# Exploring a minibinder's interface with a PadR family regulator

The target is a PadR family transcriptional regulator from Bacillota.

Target sequence: MDGHDARKPNAPCVQGRMAKFMEPCLLLLLRGQRSHGYELMERLGDLGFEGTSSDMATLYRTLRQLEDDGMVLSEWEEGSQGPKKRVYELTEDGLILLENWALVIKENRDRLARFLVKYEQ

Starting minibinder sequence: MVEELIKKYGEGLSEEDIELIRRLAPYMSEPALKQFILSWRNGRTKLFKYWKREAEAFLEEIESQ

All structures and effects here are computed predictions, with nothing measured in a laboratory.

## The binder's helix 4, its preceding loop and helix 3

Q: In step 1, what does swapping K to Y at position 46 of the binder do?

A: Predicted binding is much weaker, so the starting design stays. Binder K46, in helix 4, only grazes target D69, G70, M71 and D93, and the variant cannot be placed reliably on the target. With acidic side chains nearby, lysine's positive charge may matter more than its light contact suggests.

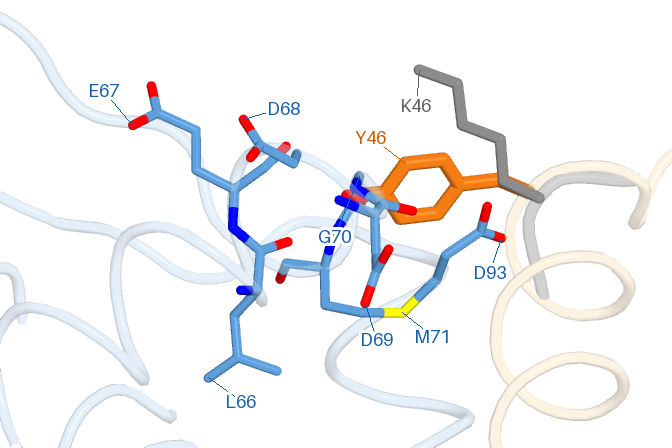
K to Y at position 46, with the old side chain in gray, the new one in orange and target residues, including D69, M71 and D93, in blue. These views use one predicted model apiece and draw its polar contacts as dashes; the text follows the consensus of the predictions, so the two can differ.

Q: Step 2 swaps R to L at position 53, further along helix 4. What follows?

A: A large predicted loss follows, and the swap is dropped. Binder R53 forms a salt bridge with target D69. The variant's binding geometry is uncertain, but uncharged leucine cannot pair with a carboxylate, which probably explains the cost.

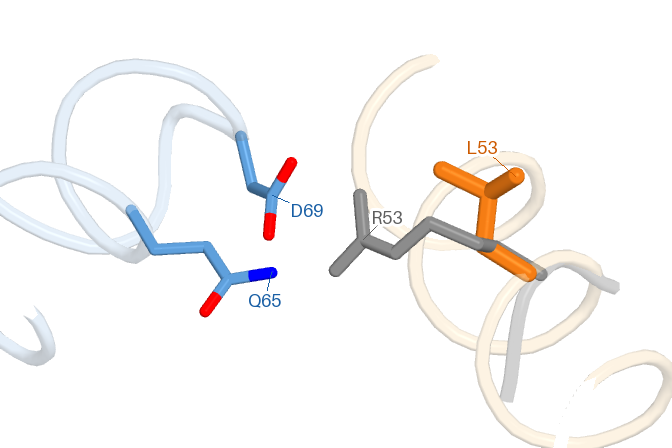
R to L at position 53, beside target Q65 and D69.

Q: How does R to I at position 44, in the loop before helix 4, fare in step 3?

A: It greatly weakens predicted binding and is discarded. Binder R44 forms salt bridges with target E92 and D93 while resting against E92 and I96. Isoleucine could offer nonpolar contact but no charge pairing, and no dependable bound arrangement emerges for it.

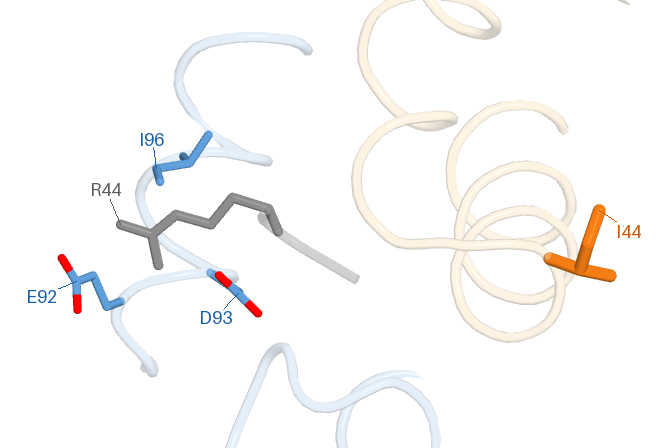
R to I at position 44, with target E92, D93 and I96.

Q: Step 4 combines P to G at position 31, A to T at position 32, Q to K at position 35 and R to N at position 44. What is the effect?

A: Predicted binding is weaker, and none is kept. In the starting binder's helix 3, P31 lies against target L103, A32 brushes L103 and V104, and Q35 meets N100. The new contacts are uncertain. Losing the charge of binder R44 is a plausible cause, though the swaps cannot be separated.

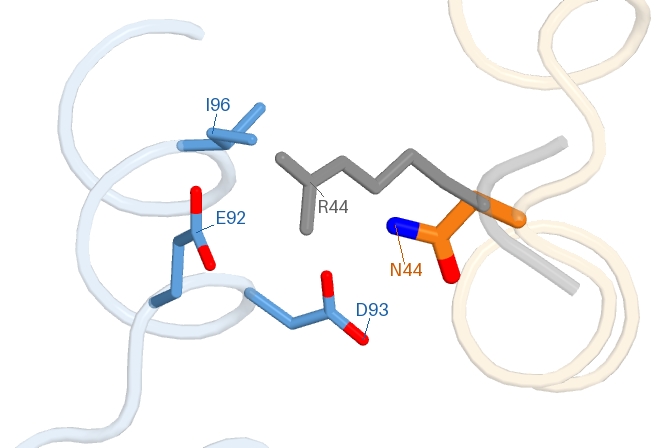
R to N at position 44, near target E92, D93 and I96.

Q: What comes of step 5, with A to H at position 32, R to H at position 44, K to R at position 46 and L to Q at position 47?

A: The set gives a predicted loss and is left behind. Binder L47 normally nestles among target M71, I96 and L97, a hydrophobic patch that polar glutamine should suit less well. Mostly neutral histidine is also an unlikely substitute for binder R44. Without a trustworthy bound structure, both explanations remain inferences.

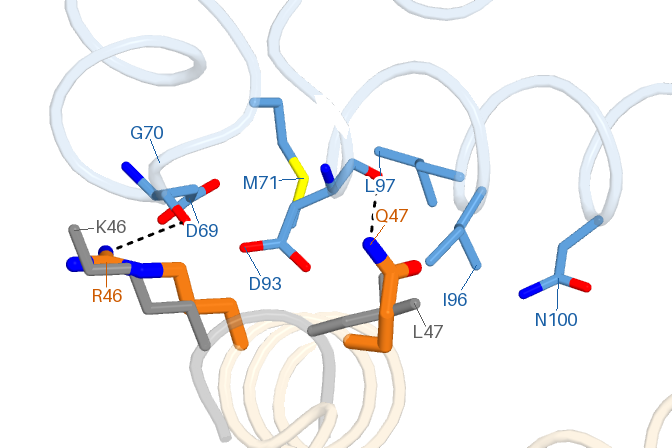
L to Q at position 47 and K to R at position 46, with target residues including D69, M71, I96 and L97.

Q: Step 6 makes Q to K at position 35, R to N at position 44, L to V at position 47 and R to K at position 53. How does it compare?

A: It is predicted to bind more weakly, so the start remains the best design so far. Its placement is unresolved. Valine may not reach the target's hydrophobic patch as leucine does, and asparagine cannot form salt bridges with target E92 and D93, but neither swap is isolated here.

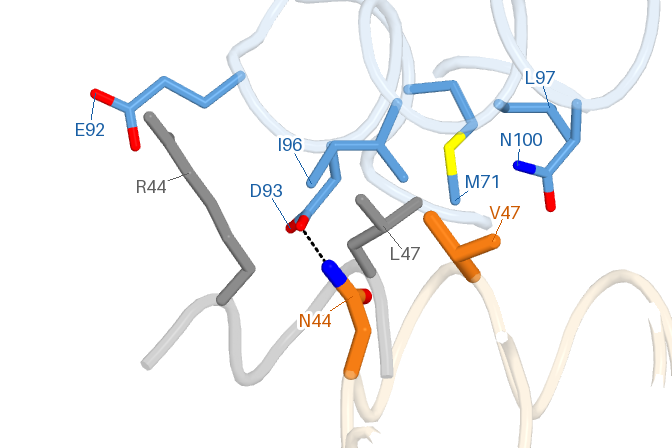
L to V at position 47 and R to N at position 44, with target residues including M71, E92, D93 and I96.

Q: What happens in step 7, with A to I at position 32, K to Y at position 46, W to N at position 51 and R to H at position 53?

A: Predicted binding falls sharply, and the set is dropped. No reliable new contacts can be assigned. Tyrosine at position 46 is costly by itself in step 1, and this variant also removes the binder ring that touches target N100 and the arginine that pairs with target D69.

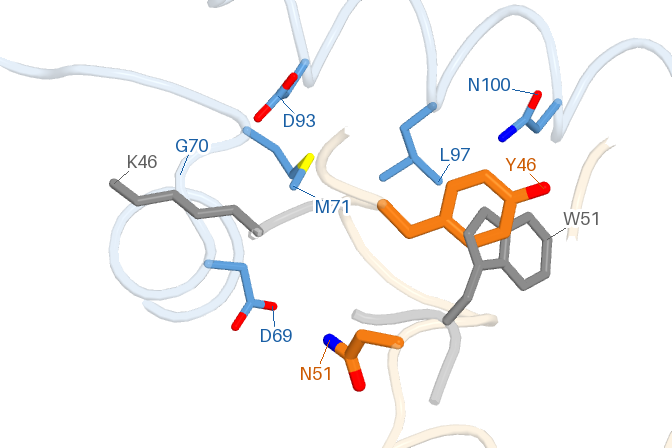
K to Y at position 46 and W to N at position 51, with target residues including D69, D93, L97 and N100.

## Along the target helix from E92 to E107

Q: Step 8 swaps W to F at position 51, in the binder's helix 4. What results?

A: The result is a large predicted gain, making this the best design so far. Binder W51 rests against target N100, whereas F51 meets both L97 and N100. The binder repositions: its R44 now also presses on target D93, its A32 backbone hydrogen-bonds to target N100, and its S29 switches to a backbone hydrogen bond with target E107. The smaller aromatic ring may let the whole surface seat better.

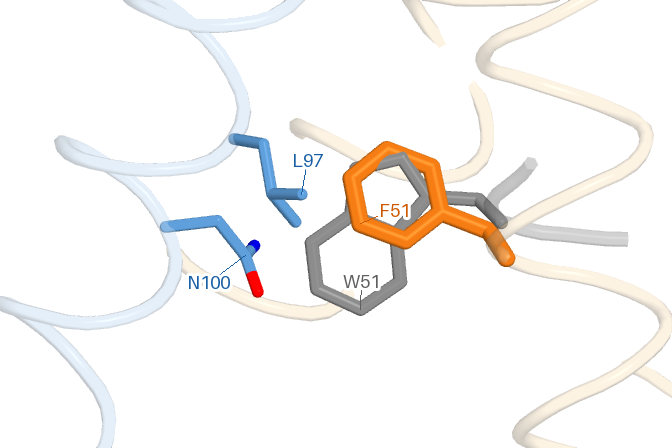
W to F at position 51, with target L97 and N100.

Q: With binder F51 in place, what does P to H at position 31 do in step 9?

A: Predicted binding becomes much weaker, and proline stays. Histidine touches target L103 as proline does, but the binder moves. Its S29 and A32 lose their backbone hydrogen bonds to target E107 and N100, and its Y50 loses packing against target E23. The cost seems to arise largely beyond the swapped residue.

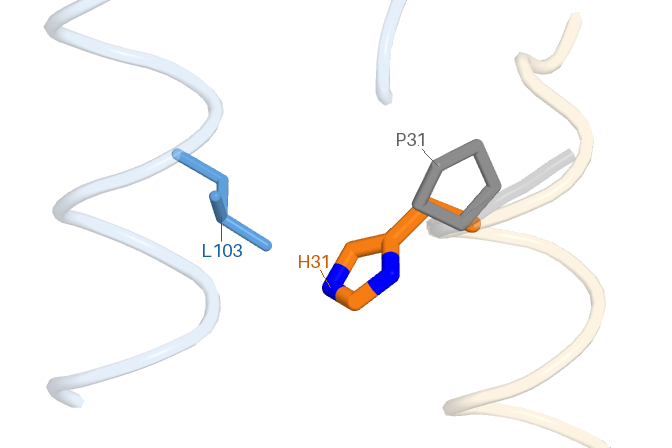
P to H at position 31, beside target L103.

Q: What is the effect of R to K at position 44 in step 10?

A: It brings a large predicted loss and is not kept. Binder K44 preserves the salt bridges to target E92 and D93, but arginine's packing against E92, D93 and I96 disappears and the binder shifts. Charge alone appears insufficient: arginine's longer reach and flat guanidinium group probably contribute too.

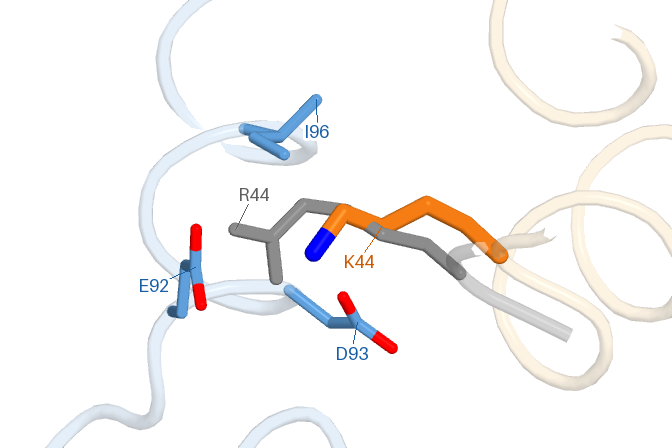
R to K at position 44, with target E92, D93 and I96.

Q: Step 11 swaps K to D at position 46. How does the design respond?

A: Its predicted binding is far weaker, so lysine remains. In the best design so far, binder K46 leans on target D69. The variant has no clear bound position, but aspartate would put negative charge beside an acidic surface. Together with step 1, this suggests a preference for positive charge here.

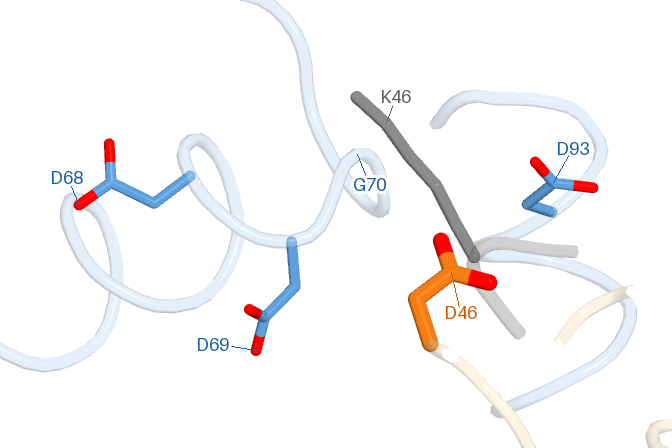
K to D at position 46, near target D68, D69, G70 and D93.

Q: What about R to Y at position 44, in step 12?

A: The predicted loss is large, and arginine is retained. Tyrosine's contacts cannot be established. It has a flat surface but no positive charge for target E92 and D93, so the isoleucine, lysine and tyrosine results together suggest that this site needs both arginine's shape and its charge.

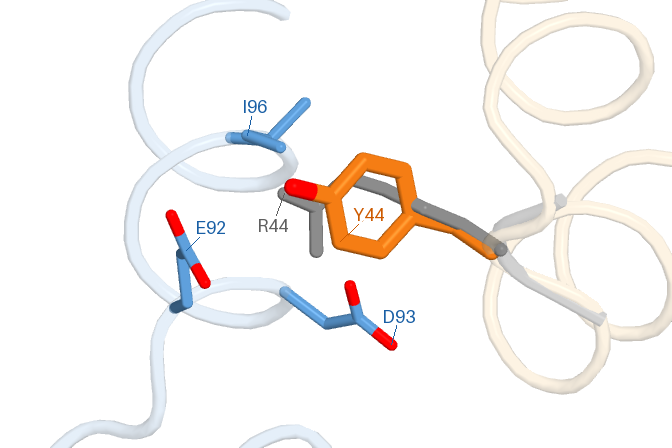
R to Y at position 44, with target E92, D93 and I96.

Q: Step 13 makes F to T at position 51. What changes?

A: Predicted binding weakens greatly, and binder F51 stays. The variant yields no convincing complex. Small, polar threonine probably cannot cover target L97 and N100 as the phenyl ring does, so the lesson of step 8 appears to concern fit more than smallness.

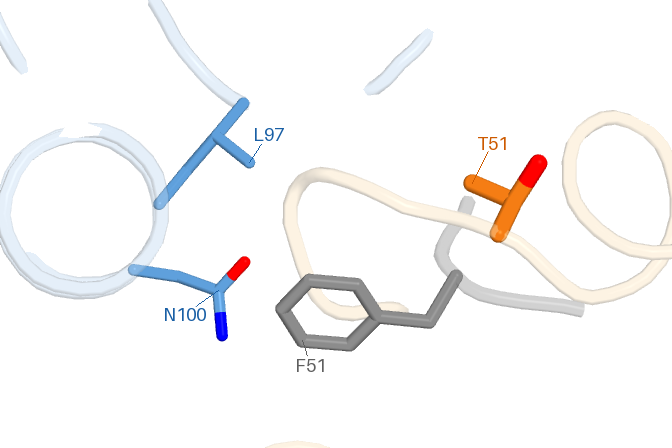
F to T at position 51, with target L97 and N100.

## The binder's helix 3 and its surroundings

Q: In step 14, what does Q to Y at position 35 do?

A: Predicted binding is stronger, and this becomes the best design so far. Binder Q35 only skims target I96, N100 and L103, while Y35 lies against all of them and E99. The broad ring plausibly covers this helix face better. Meanwhile, binder S29 trades its backbone hydrogen bond to target E107 for its earlier kind, and binder A32 loses its backbone bond to target N100.

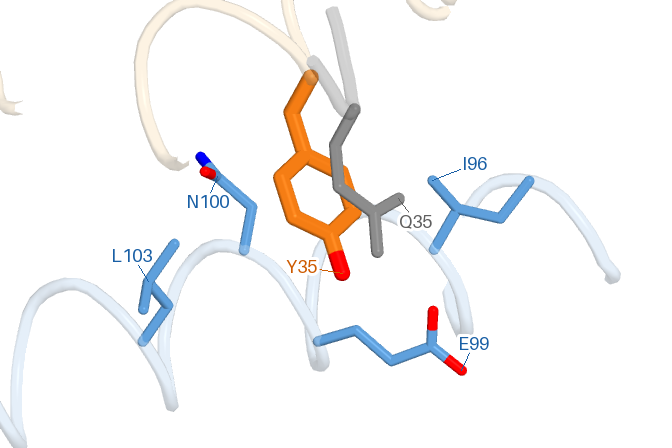
Q to Y at position 35, with target I96, E99, N100 and L103.

Q: Step 15 swaps A to W at position 32. What is the outcome?

A: Predicted binding is essentially unchanged, and the swap is not adopted. Binder A32 lightly touches target N100, L103, V104 and E107. W32 adds a hydrogen bond to target N100, and binder Y35 gains one to target E99. Extra hydrogen bonds need not help, perhaps because they replace bonds to water.

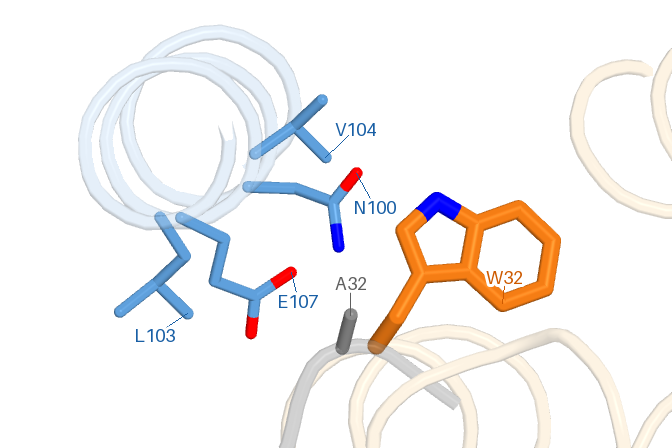
A to W at position 32, with target N100, L103, V104 and E107.

Q: Step 16 combines K to E at position 7, R to K at position 22, Y to Q at position 35 and A to G at position 55. How does it fare?

A: It produces a predicted loss and is set aside. Binder positions 7, 22 and 55, in helices 1, 2 and 4, make no lasting target contact before or after. Q35 keeps tyrosine's packing against target N100 but gives up that against I96, E99 and L103. This reversal of step 14 is the likeliest cause, although the other swaps may contribute.

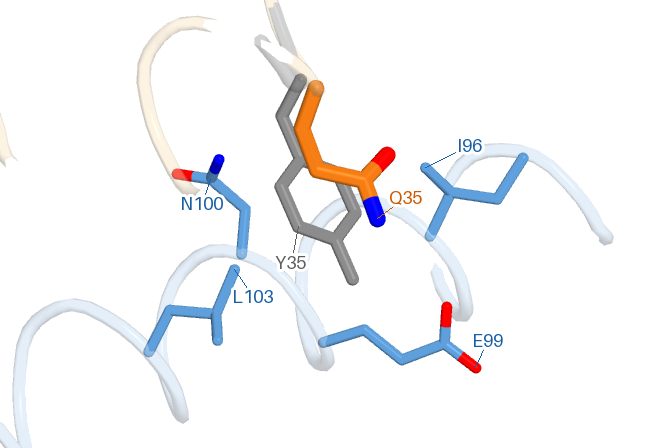
Y to Q at position 35, with target I96, E99, N100 and L103.

Q: Now that the binder carries Y35, what does P to H at position 31 do in step 17?

A: Predicted binding is again much weaker, and the swap is dropped. Proline grazes target L103, while histidine grazes L103 and E107 as the binder changes position. These faint contacts do not explain so large a loss.

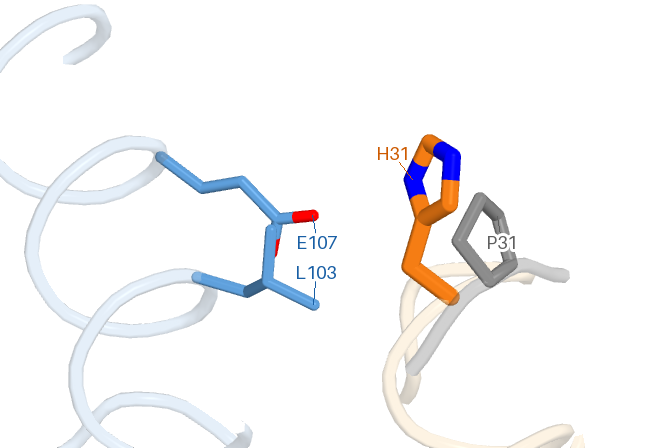
P to H at position 31, near target L103 and E107.

Q: Step 18 joins P to H at position 31, A to W at position 32, A to G at position 55 and I to Q at position 62. What happens?

A: Together they give a predicted gain, and all four enter the best design so far. The binder shifts, and where its P31 only brushes target L103, H31 sits against L103 and E107 and makes a backbone hydrogen bond to N100. Binder W32 has slight contact with target N100 and V104, and binder Q62 newly grazes target D5. Binder G55 has no steady partner, and F51 loses its packing against target L97.

No single swap can take the credit. Histidine alone is costly and tryptophan alone is neutral, so the effects seem to depend on one another, perhaps through the altered seating.

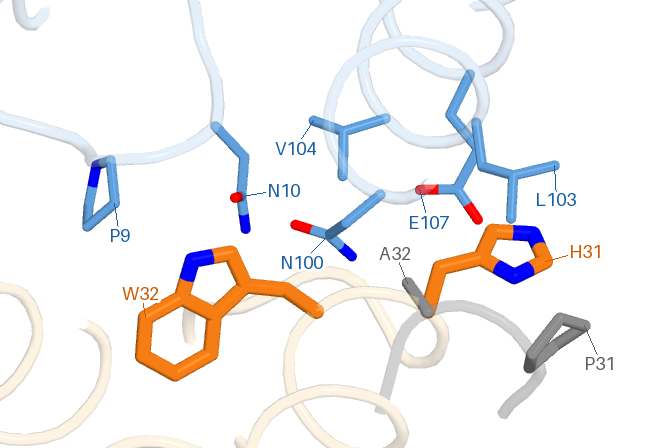
A to W at position 32 and P to H at position 31, with target residues including N100, L103, V104 and E107.

Q: What results in step 19 from H to P at position 31, W to A at position 32, Y to K at position 35 and T to I at position 45?

A: A large predicted loss results, and none is carried forward. The binder moves, with its P31 touching target L103 but lacking histidine's contacts with N100 and E107. Binder A32 makes only glancing contact, and position 45 has no steady contact either way. Binder K35 gains a salt bridge to target E99 and still meets E99, N100 and L103, but leaves I96. The new charge pair apparently cannot offset the combined changes.

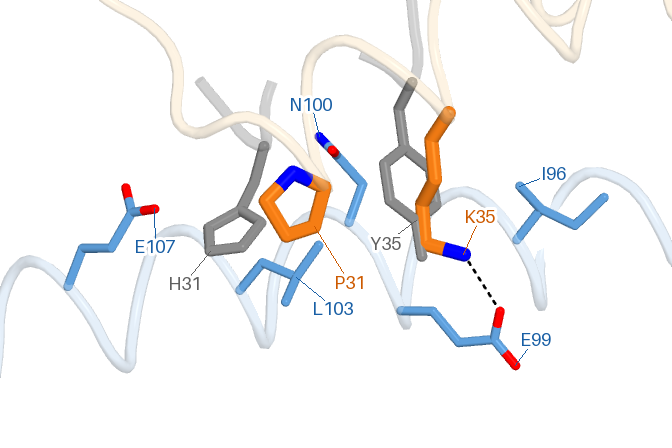
Y to K at position 35 and H to P at position 31, with target I96, E99, N100, L103 and E107.

## The whole interface

The overall best design comes from step 18, with a confidently modelled interface and much stronger predicted binding than the start. Its new residues are H31, W32, Y35, F51, G55 and Q62.

Final minibinder sequence: MVEELIKKYGEGLSEEDIELIRRLAPYMSEHWLKYFILSWRNGRTKLFKYFKREGEAFLEEQESQ

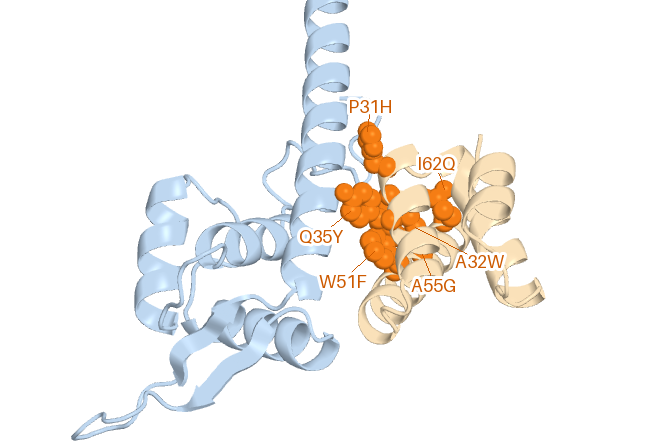
The whole final complex, with the target in pale blue, the binder in pale orange and side chains that differ from the start as orange spheres.

The predictions favor positive side chains facing the target's acidic residues: binder R44 at target E92 and D93, and binder K46 and R53 near target D69. They argue against removing or reversing these charges, and even lysine is a poor replacement at position 44.

Along the target helix, they favor aromatic rings of suitable size: tyrosine at binder position 35, across target I96, E99, N100 and L103, and phenylalanine at position 51, against target N100. At 51, both bulkier tryptophan and small threonine are disfavored. Binder L47 supplies hydrophobic contact with target M71 and I96, though it is never swapped alone. Binder S29 bonds to target E107, Y50 meets target E23 and L97, and F58 rests on target R7 and K8, but alternatives to these are untested.

At binder position 31, the predictions favor histidine only when it arrives with W32, G55 and Q62. That group is best kept together, and histidine on its own avoided.